Fitting an antibody to a charged patch on a Legionella protein

The site on this metal-binding protein from Legionella londiniensis poses a mixed chemical problem. A helix, a loop and neighbouring strands set acidic and basic side chains beside greasy ones, so an antibody Fv has to cover the nonpolar parts without stranding a charge. Every structure here is computed, and every effect on binding is judged from those models rather than measured.

Target sequence: MKICLKTQALSRETVNVTADIMERMPVHVCAPCRLSCSFEVHKQDSYYLLFMDTKGTLSITCQRCAHPFEYEYHHKTELAVCDSDSTAERLMEQFDCMVIENTQINLLDILTDDLHLFLPEKHEDIQHCHTEIREYLKA

Starting design: VH: QVKLQQSGAEFVKAGASVKLSCKTSGYDITSSAMHWVKQSPGQGLEWIGEINPKFEVTNYNQKFKGKATLTVDKSSSTAYMHLNSLTSEDSAVYYCTSRLGEVDSWGQGTTVTVSS VL: DIELTQSPLSLPVSLGDQASISCTSSQSLGADFDDSDLHWYLQKPGQSPKLLIYTISNRASGVPDRFSGSGSGTDFTLKISRVEAADLGIYFCSQTSQTGITFGGGTKLEIK

Modelled complex:
């Protein structure tokens, strides 16, 4: 899913898409992974700002107890998209940065990278894990 | 049908502030930027700025930074423009406008008259 | 900042005449980027501006084919092949860039 940054910044429109992520998924996330994403692109003097609001209900295999649980994923992404390392270095104190050679990005790659960074690997509270693993840990 | 309905005329003293409204109907206000435009007596159109309602990102013409503040209330589908420290040079007709695809919609305009 | 200069400022015509309005930009609008989003508006007396032509040459919905837009780089033209009474008013060119919007100073189309 390629996005032309120039076209999006010119349009001033908020785009709503549904993305099915099938490749490069975290091993603990059950396929298919369907996300809904709203995004906008805004031009700054020498870079673009990409805003994303992504949601989905995901099935995650807990890496502690090996049982699946549903996770309500909701993540907001704010990226500065630059055409040079020097611009990115200047902006890294304010923004997460991406350097590209042209004005196109792949939205699926960004969404997939966010899954790797921000999804939990296990139940947030061990008390939600399957009873058998809890009993083993106590013994 | 897309419709932009602006608030009524304002008669205010120099130094005061005013808040203009632009109510949308017939489309989702979060789908596209809302722009504000000033028309001075005798013709000229000047772009004041824009607000992208989903993420509430604003972008202003340098001339209007500090003068105008753009906001949106998504629950009422209404965009607002606040003008501060009014002078006679702020007396004008103010329009809201938005484009969705090929459809370009303008409000009817709000006249602001600033008295000394 | 991109500036748009319109010519003429006033264009007196007789009904049925051809009219031509020029818009010159201080910078090229479409060289290596999708910056050729140049538009034309008509504002009739007592009304809001209305879109006539978008992206140089595309007529907005309901606009008669006697209106045409053309141009590239810095020079753009709006032509009206046969002026009617409904065409009288002020014409504005406008550019939408990635960072903002600029309007031309306007051209008043009026009866001789």
């Amino acid at each position: 899913m390629k996005i032309c940054l120039k076209t999006q910044a010119l349009s001033r429109e908020t785009v709503n898409v549904t993305a099915d992520i099938m490749e490069r998924m975290p091993v603990h996330v059950c396929a298919p992974c369907r996300l809904s994403c709203s995004f906008e692109v805004h031009k700054q003097d020498s870079y673009y700002l990409l805003f994303m609001d992504t949601k989905g209900t995901l099935s995650i295999t807990c890496q502690r107890c090996a049982h699946p649980f549903e996770y309500e994923y909701h993540h907001k992404t704010e990226l500065a998209v630059c055409d040079s390392d020097s611009t990115a270095e200047r902006l890294m104190e304010q923004f997460d940065c991406m350097v590209i050679e042209n004005t196109q990005i792949n939205l699926l790659d960004i969404l997939t990278d966010d899954l790797h960074l921000f999804l939990p690997e296990k139940h947030e509270d061990i008390q939600h894990c399957h009873t058998e693993i809890r009993e083993y840990l106590k013994a | 049908q897309v419709k932009l309905q602006q608030s009524g005329a304002e008669f205010v003293k120099a130094g005061a502030s005013v808040k203009l409204s632009c109510k949308t109907s017939g489309y989702d206000i979060t789908s596209s930027a809302m722009h504000w435009v000033k028309q001075s007596p005798g013709q000229g159109l000047e772009w004041i700025g824009e607000i992208n309602p989903k993420f509430e990102v604003t972008n202003y013409n340098q001339k209007f930074k500090g003068k105008a503040t753009l906001t949106v209330d998504k629950s009422s589908s209404t965009a607002y423009m606040h003008l501060n420290s009014l002078t006679s040079e702020d007396s004008a007709v103010y329009y809201c406008t938005s484009r969705l695809g090929e459809v370009d919609s303008w409000g009817q305009g709000t006249t602001v008259t600033v008295s000394s | 900042d991109i500036e748009l200069t319109q010519s003429p400022l006033s264009l007196p015509v007789s009904l049925g005449d051809q009219a031509s309005i020029s818009c010159t930009s201080s910078q090229s609008l479409g060289a290596d980027f999708d910056d050729s989003d140049l538009h034309w508006y008509l504002q009739k007396p007592g009304q809001s501006p209305k879109l006539l032509i978008y992206t140089i040459s595309n007529r907005a919905s309901g606009v008669p084919d006697r209106f045409s837009g053309s141009g590239s780089g810095t020079d753009f033209t709006l032509k009206i092949s046969r002026v009617e009474a409904a065409d009288l008013g002020i014409y504005f060119c406008s550019q939408t860039s990635q960072t903002g919007i600029t309007f031309g100073g306007g051209t008043k189309l009026e009866i001789k």

Numbering runs sequentially along each chain, not by an antibody scheme. Binder residues are always marked heavy or light, and all others belong to the target.

Heavy G101, in CDR-H3, starts out hydrogen bonding to target E13 through its backbone. Is there a binding penalty for heavy G101R? Yes, a predicted one. The arginine only grazes E13 and the hydrogen bond is gone, perhaps because the loop needs glycine's flexibility to make it. The starting design stays.

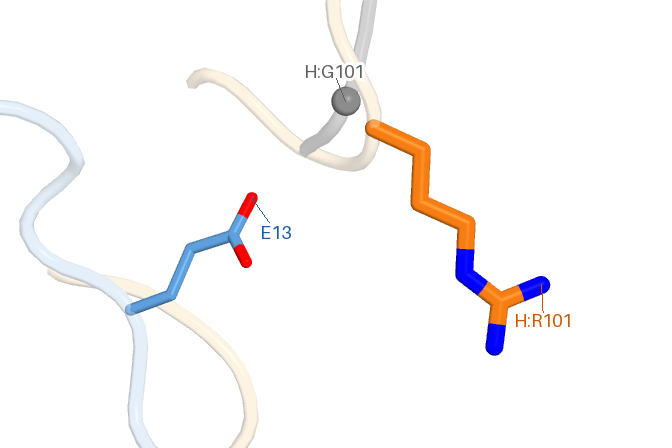
Heavy G101R beside target E13, with the old side chain gray, the new one orange and target residues blue. Here and below, any dashes link polar atoms that lie close in one sampled model; the discussion ignores those that don't recur across predictions.

Heavy N52, in CDR-H2, rests against target E40 and H42 and hydrogen bonds to H42, while heavy V103 makes no lasting contact. With heavy N52R and heavy V103I, is binding tightened or loosened? Greatly tightened, by the look of the model, and both substitutions carry forward. The arginine keeps those neighbours, reaches R12, forms a salt bridge with E40 and hydrogen bonds to the V41 backbone. Heavy L100 also settles against E13. The isoleucine still has no steady contact, so the arginine's reach and charge are the likelier cause, though neither substitution is tried alone.

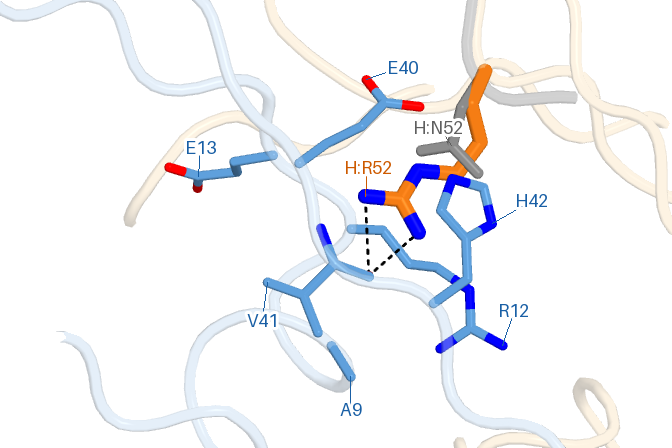
Heavy N52R with target A9, R12, E13, E40, V41 and H42.

Heavy S32 now skims target S11, R12 and E13, and heavy E50 lies against R12 in a salt bridge. Do heavy S32Y and heavy E50R make the antibody stick better? No, predicted binding is far worse, and both are dropped. The model finds no reliable way to dock this design. Facing R12 with another positive charge is a plausible cause, but the bulky tyrosine could also be responsible.

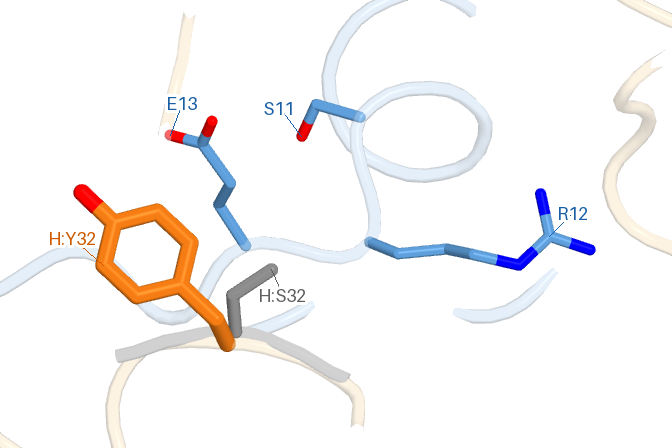
Heavy S32Y laid onto the earlier design's pose, with target S11, R12 and E13.

Another design pairs heavy E50R, again replacing the partner of target R12, with light D35P, at a CDR-L1 residue that just brushes L10. Is predicted binding lower or higher? Much lower, with no trustworthy pose, so neither is kept. The shared substitution points toward charge repulsion at R12, although proline may distort its own loop too.

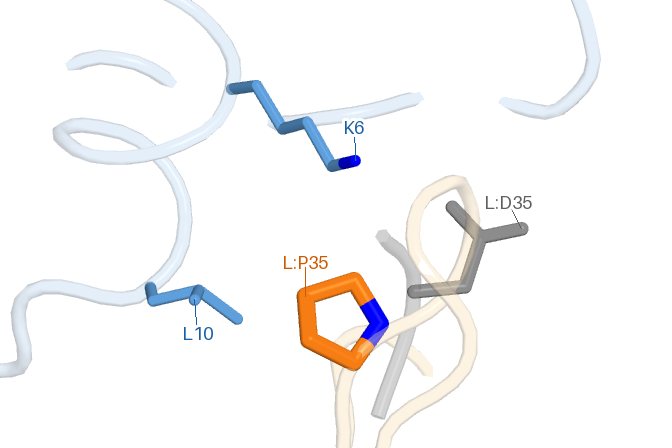
Light D35P with target K6 and L10.

Heavy F55, in CDR-H2, lies across target E40, F51, M52 and D53. Is the heavy F55L design stronger or weaker than the best design so far? Far weaker in the prediction, and its placement becomes uncertain. Leucine is hydrophobic too, so greasiness alone seems insufficient. This strand surface probably suits a broad, flat ring, and the phenylalanine stays.

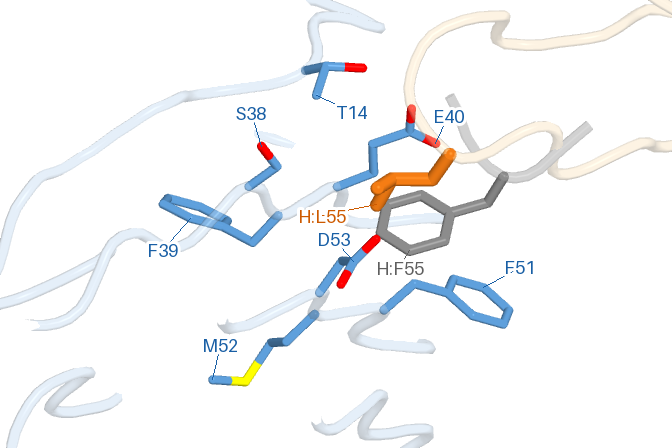
Heavy F55L with target T14, S38, F39, E40, F51, M52 and D53.

Heavy S31, in CDR-H1, shares a backbone-to-backbone hydrogen bond with target T14. Does heavy S31A carry a penalty? None is predicted, and no bonus either. Alanine makes the same bond, which suggests that the serine hydroxyl adds little. With nothing gained, serine remains.

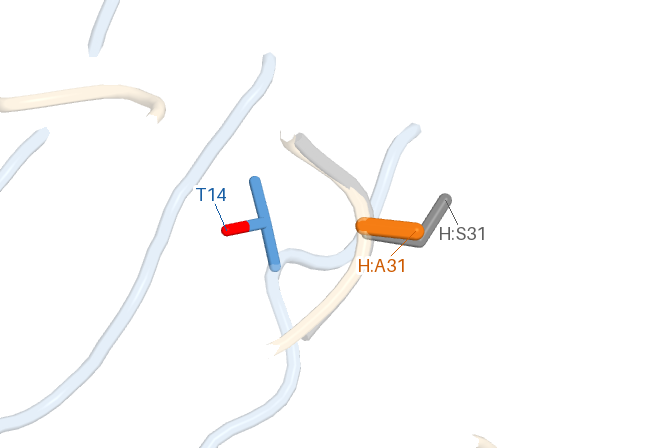
Heavy S31A with target T14.

Heavy E50 holds its salt bridge to target R12, which light G100 in CDR-L3 only grazes. Do heavy E50A and light G100A tighten or loosen binding? They appear to loosen it greatly in the model, leaving no dependable pose, and are discarded. Alanine cannot repel R12, so simply losing the acid may be costly. The added methyl group on the light chain could also crowd the site.

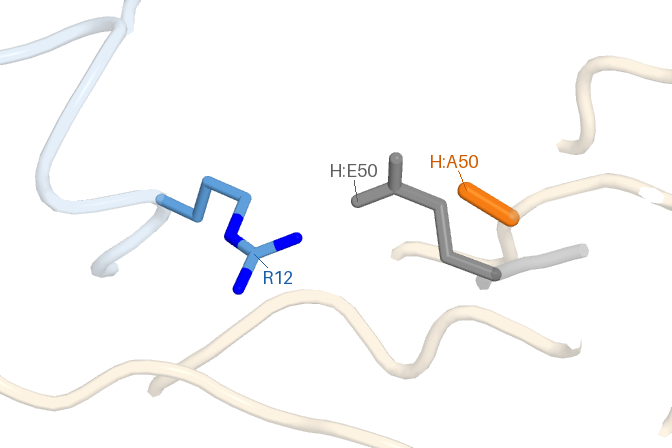
Heavy E50A with target R12.

Heavy T30 hydrogen bonds to target T14 through its backbone. Does heavy T30S help the antibody stick? No, predicted binding stays roughly where it was, and threonine is retained. The bond survives, as one would expect when the main chain does the work.

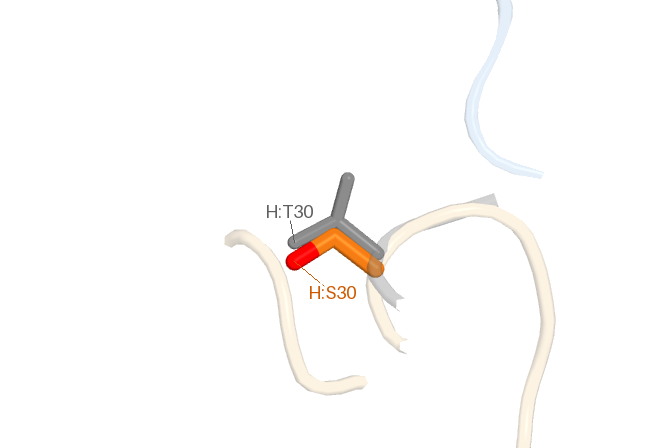
Heavy T30S, with no target residue close enough to be drawn.

Heavy F55 covers the strands around target F51, and heavy G101 makes its backbone bond to E13. Is binding lower or higher after heavy F55M and heavy G101T? Much lower by prediction, with no convincing docked arrangement, so both are left behind. Each position has already suffered from a lone substitution. The missing ring, a stiffer loop or both could explain this result.

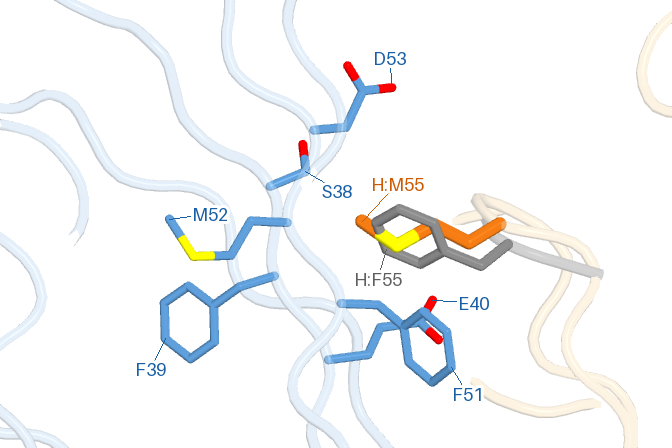
Heavy F55M with target S38, F39, E40, F51, M52 and D53.

Heavy R52 touches target R12, E40 and H42, with its salt bridge to E40 and its bond to the V41 backbone. Light T96 sits at the fringe of L10 and R12. Do heavy R52Q and light T96H give a stronger or weaker binder than the best design so far? Weaker, the model says, and neither is adopted. Glutamine keeps the same neighbours and hydrogen bonds to E40 and H42, but loses the salt bridge and the V41 bond. The histidine only brushes L10. This fits a preference for arginine, without isolating it.

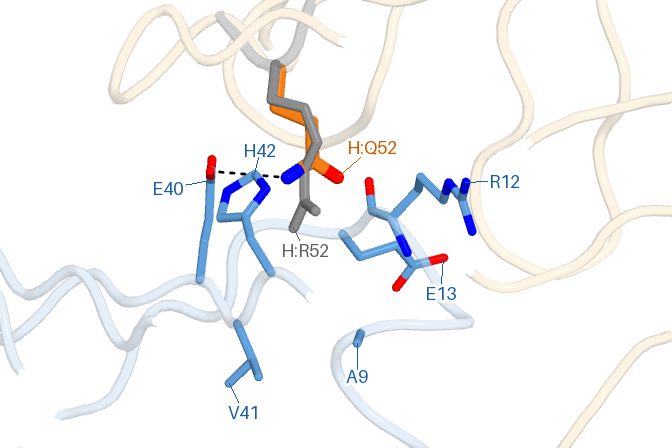
Heavy R52Q with target A9, R12, E13, E40, V41 and H42.

Light F33, in CDR-L1, rests on target L10. Is there any penalty for light F33D? None; the prediction is a bonus, and this becomes the best design so far. The aspartate gives up L10 and makes only glancing contact with K6, while heavy H35 comes to rest on R12. An acid near a lysine may be favorable, but these contacts do not fully explain the gain.

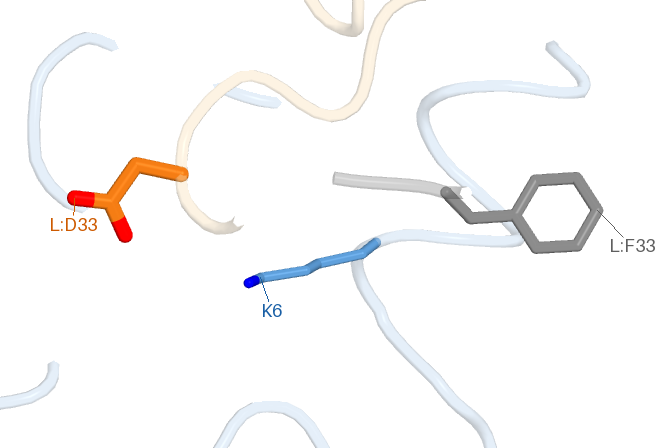
Light F33D near target K6, with the old binder laid onto the new pose.

Heavy K54, in CDR-H2, lies against target T14 and D53 and forms a salt bridge with D53. Light D37 has no steady contact. With heavy K54Y and light D37Y, is binding tightened or loosened? Tightened, going by the model, and both carry forward. Heavy Y54 spans T14, S38 and D53, trading the salt bridge for a hydrogen bond, and light Y37 covers L10. The surroundings shift too: heavy R52 bonds to the A9 backbone, the backbones of light T96 and light Q98 bond to R12, and heavy A33, heavy H35 and heavy E50 stop packing against R12. Either ring, or the rearrangement, could supply the gain.

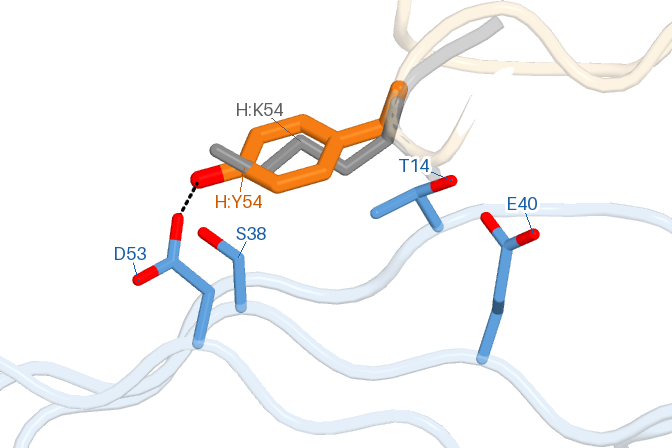
Heavy K54Y with target T14, S38, E40 and D53.

Heavy Y54G removes the side chain that now covers target T14, S38 and D53 and bonds to D53. Does the antibody stick better? No, predicted binding is far worse, so tyrosine stays. Glycine scarcely reaches T14 and E40, and light I101 loses its contact with R12. Heavy F55 picks up S38, evidently too little to compensate. The position seems to need a side chain long enough to cover this patch and engage D53, as both lysine and tyrosine do.

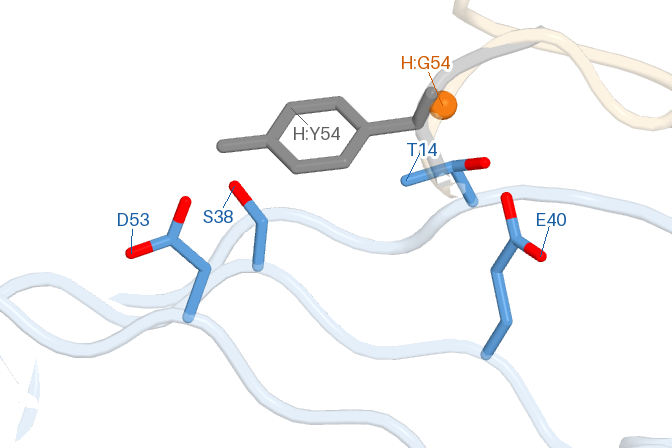
Heavy Y54G with target T14, S38, E40 and D53.

Heavy R52 bonds to the backbones of target A9 and V41 and touches R12, E40 and H42, while heavy Y54 bonds to D53. Is binding lower or higher after heavy R52E and heavy Y54E? Far lower in the prediction, with no credible pose, and both are set aside. The new acids would face E40 and D53, so repulsion is likely, though its share at each position is unknown.

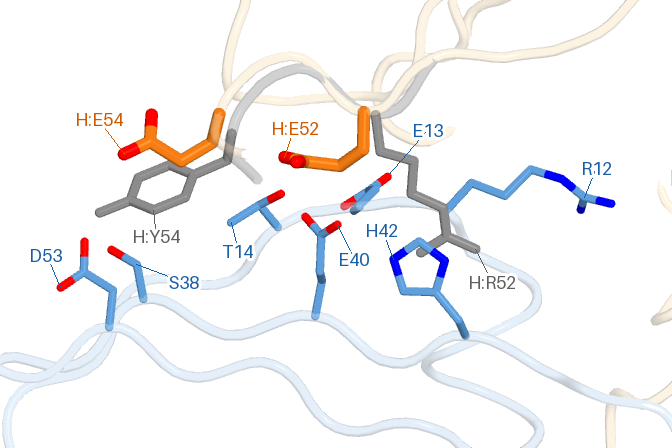
Heavy R52E and heavy Y54E laid onto the earlier design's pose, with target R12, E13, T14, S38, E40, H42 and D53.

Heavy F55 now contacts target F39, E40, F51, M52 and D53, and light I101 leans on R12. Is a design with heavy F55R and light I101Y stronger or weaker than the best design so far? Much weaker, as computed, so neither is kept. The arginine finds a salt bridge with E78 but covers only E40 and F51, and heavy R52 loses its hold on A9 and E40. The tyrosine still touches R12. A new ion pair apparently cannot replace the ring's coverage, though the tyrosine may share the blame.

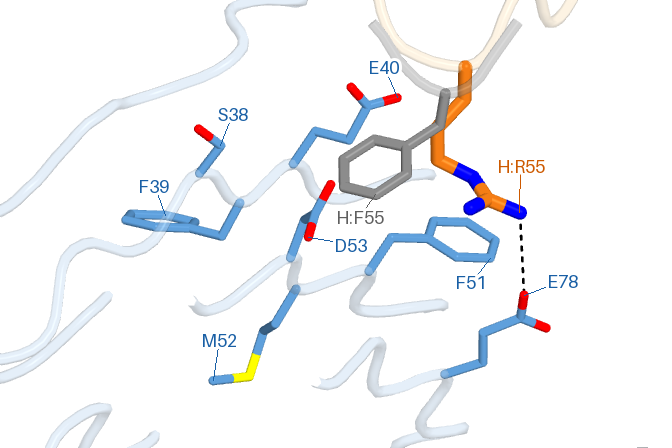
Heavy F55R with target S38, F39, E40, F51, M52, D53 and E78.

The overall best design carries heavy N52R, heavy K54Y, heavy V103I, light F33D and light D37Y. It is predicted to bind far better than the start, with a confidently modelled interface in which light D33 forms a salt bridge with target K6.

Final design: VH: QVKLQQSGAEFVKAGASVKLSCKTSGYDITSSAMHWVKQSPGQGLEWIGEIRPYFEVTNYNQKFKGKATLTVDKSSSTAYMHLNSLTSEDSAVYYCTSRLGEIDSWGQGTTVTVSS VL: DIELTQSPLSLPVSLGDQASISCTSSQSLGADDDDSYLHWYLQKPGQSPKLLIYTISNRASGVPDRFSGSGSGTDFTLKISRVEAADLGIYFCSQTSQTGITFGGGTKLEIK

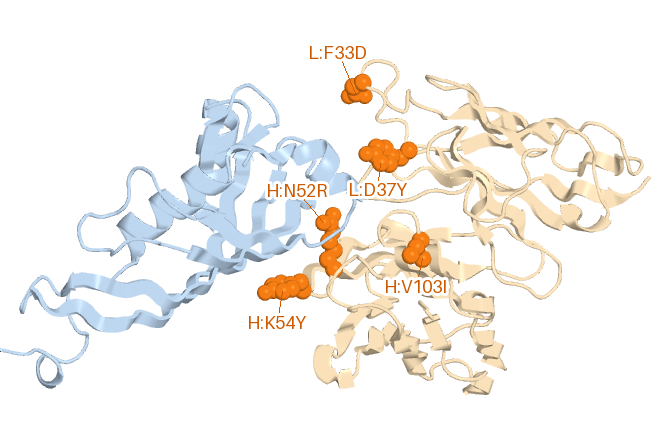
The whole final complex, with the target pale blue, the binder pale orange and side chains that differ from the start as orange spheres.

The predictions favor an interface built around target R12 and the adjacent strands. R12 is met by the acid of heavy E50 and by backbone hydrogen bonds from heavy A33 and CDR-L3. On the strands, the models prefer a long, positive side chain at heavy 52 near E40, a large hydrogen-bonding one such as tyrosine at heavy 54 near D53, and phenylalanine at heavy 55 over F51 and M52. Along the helix, they favor an acid at light 33 near K6 and accommodate a ring at light 37 on L10. Heavy 101 fares best as glycine, while heavy 30 and heavy 31 bind through their backbones and tolerate the small swaps tried.

The predictions argue against giving up the acid beside R12, aiming acids at E40 and D53, stripping the side chain from heavy 54, or replacing the ring at heavy 55. The charge warnings rest on paired substitutions, so they are less certain than the warnings about size and shape.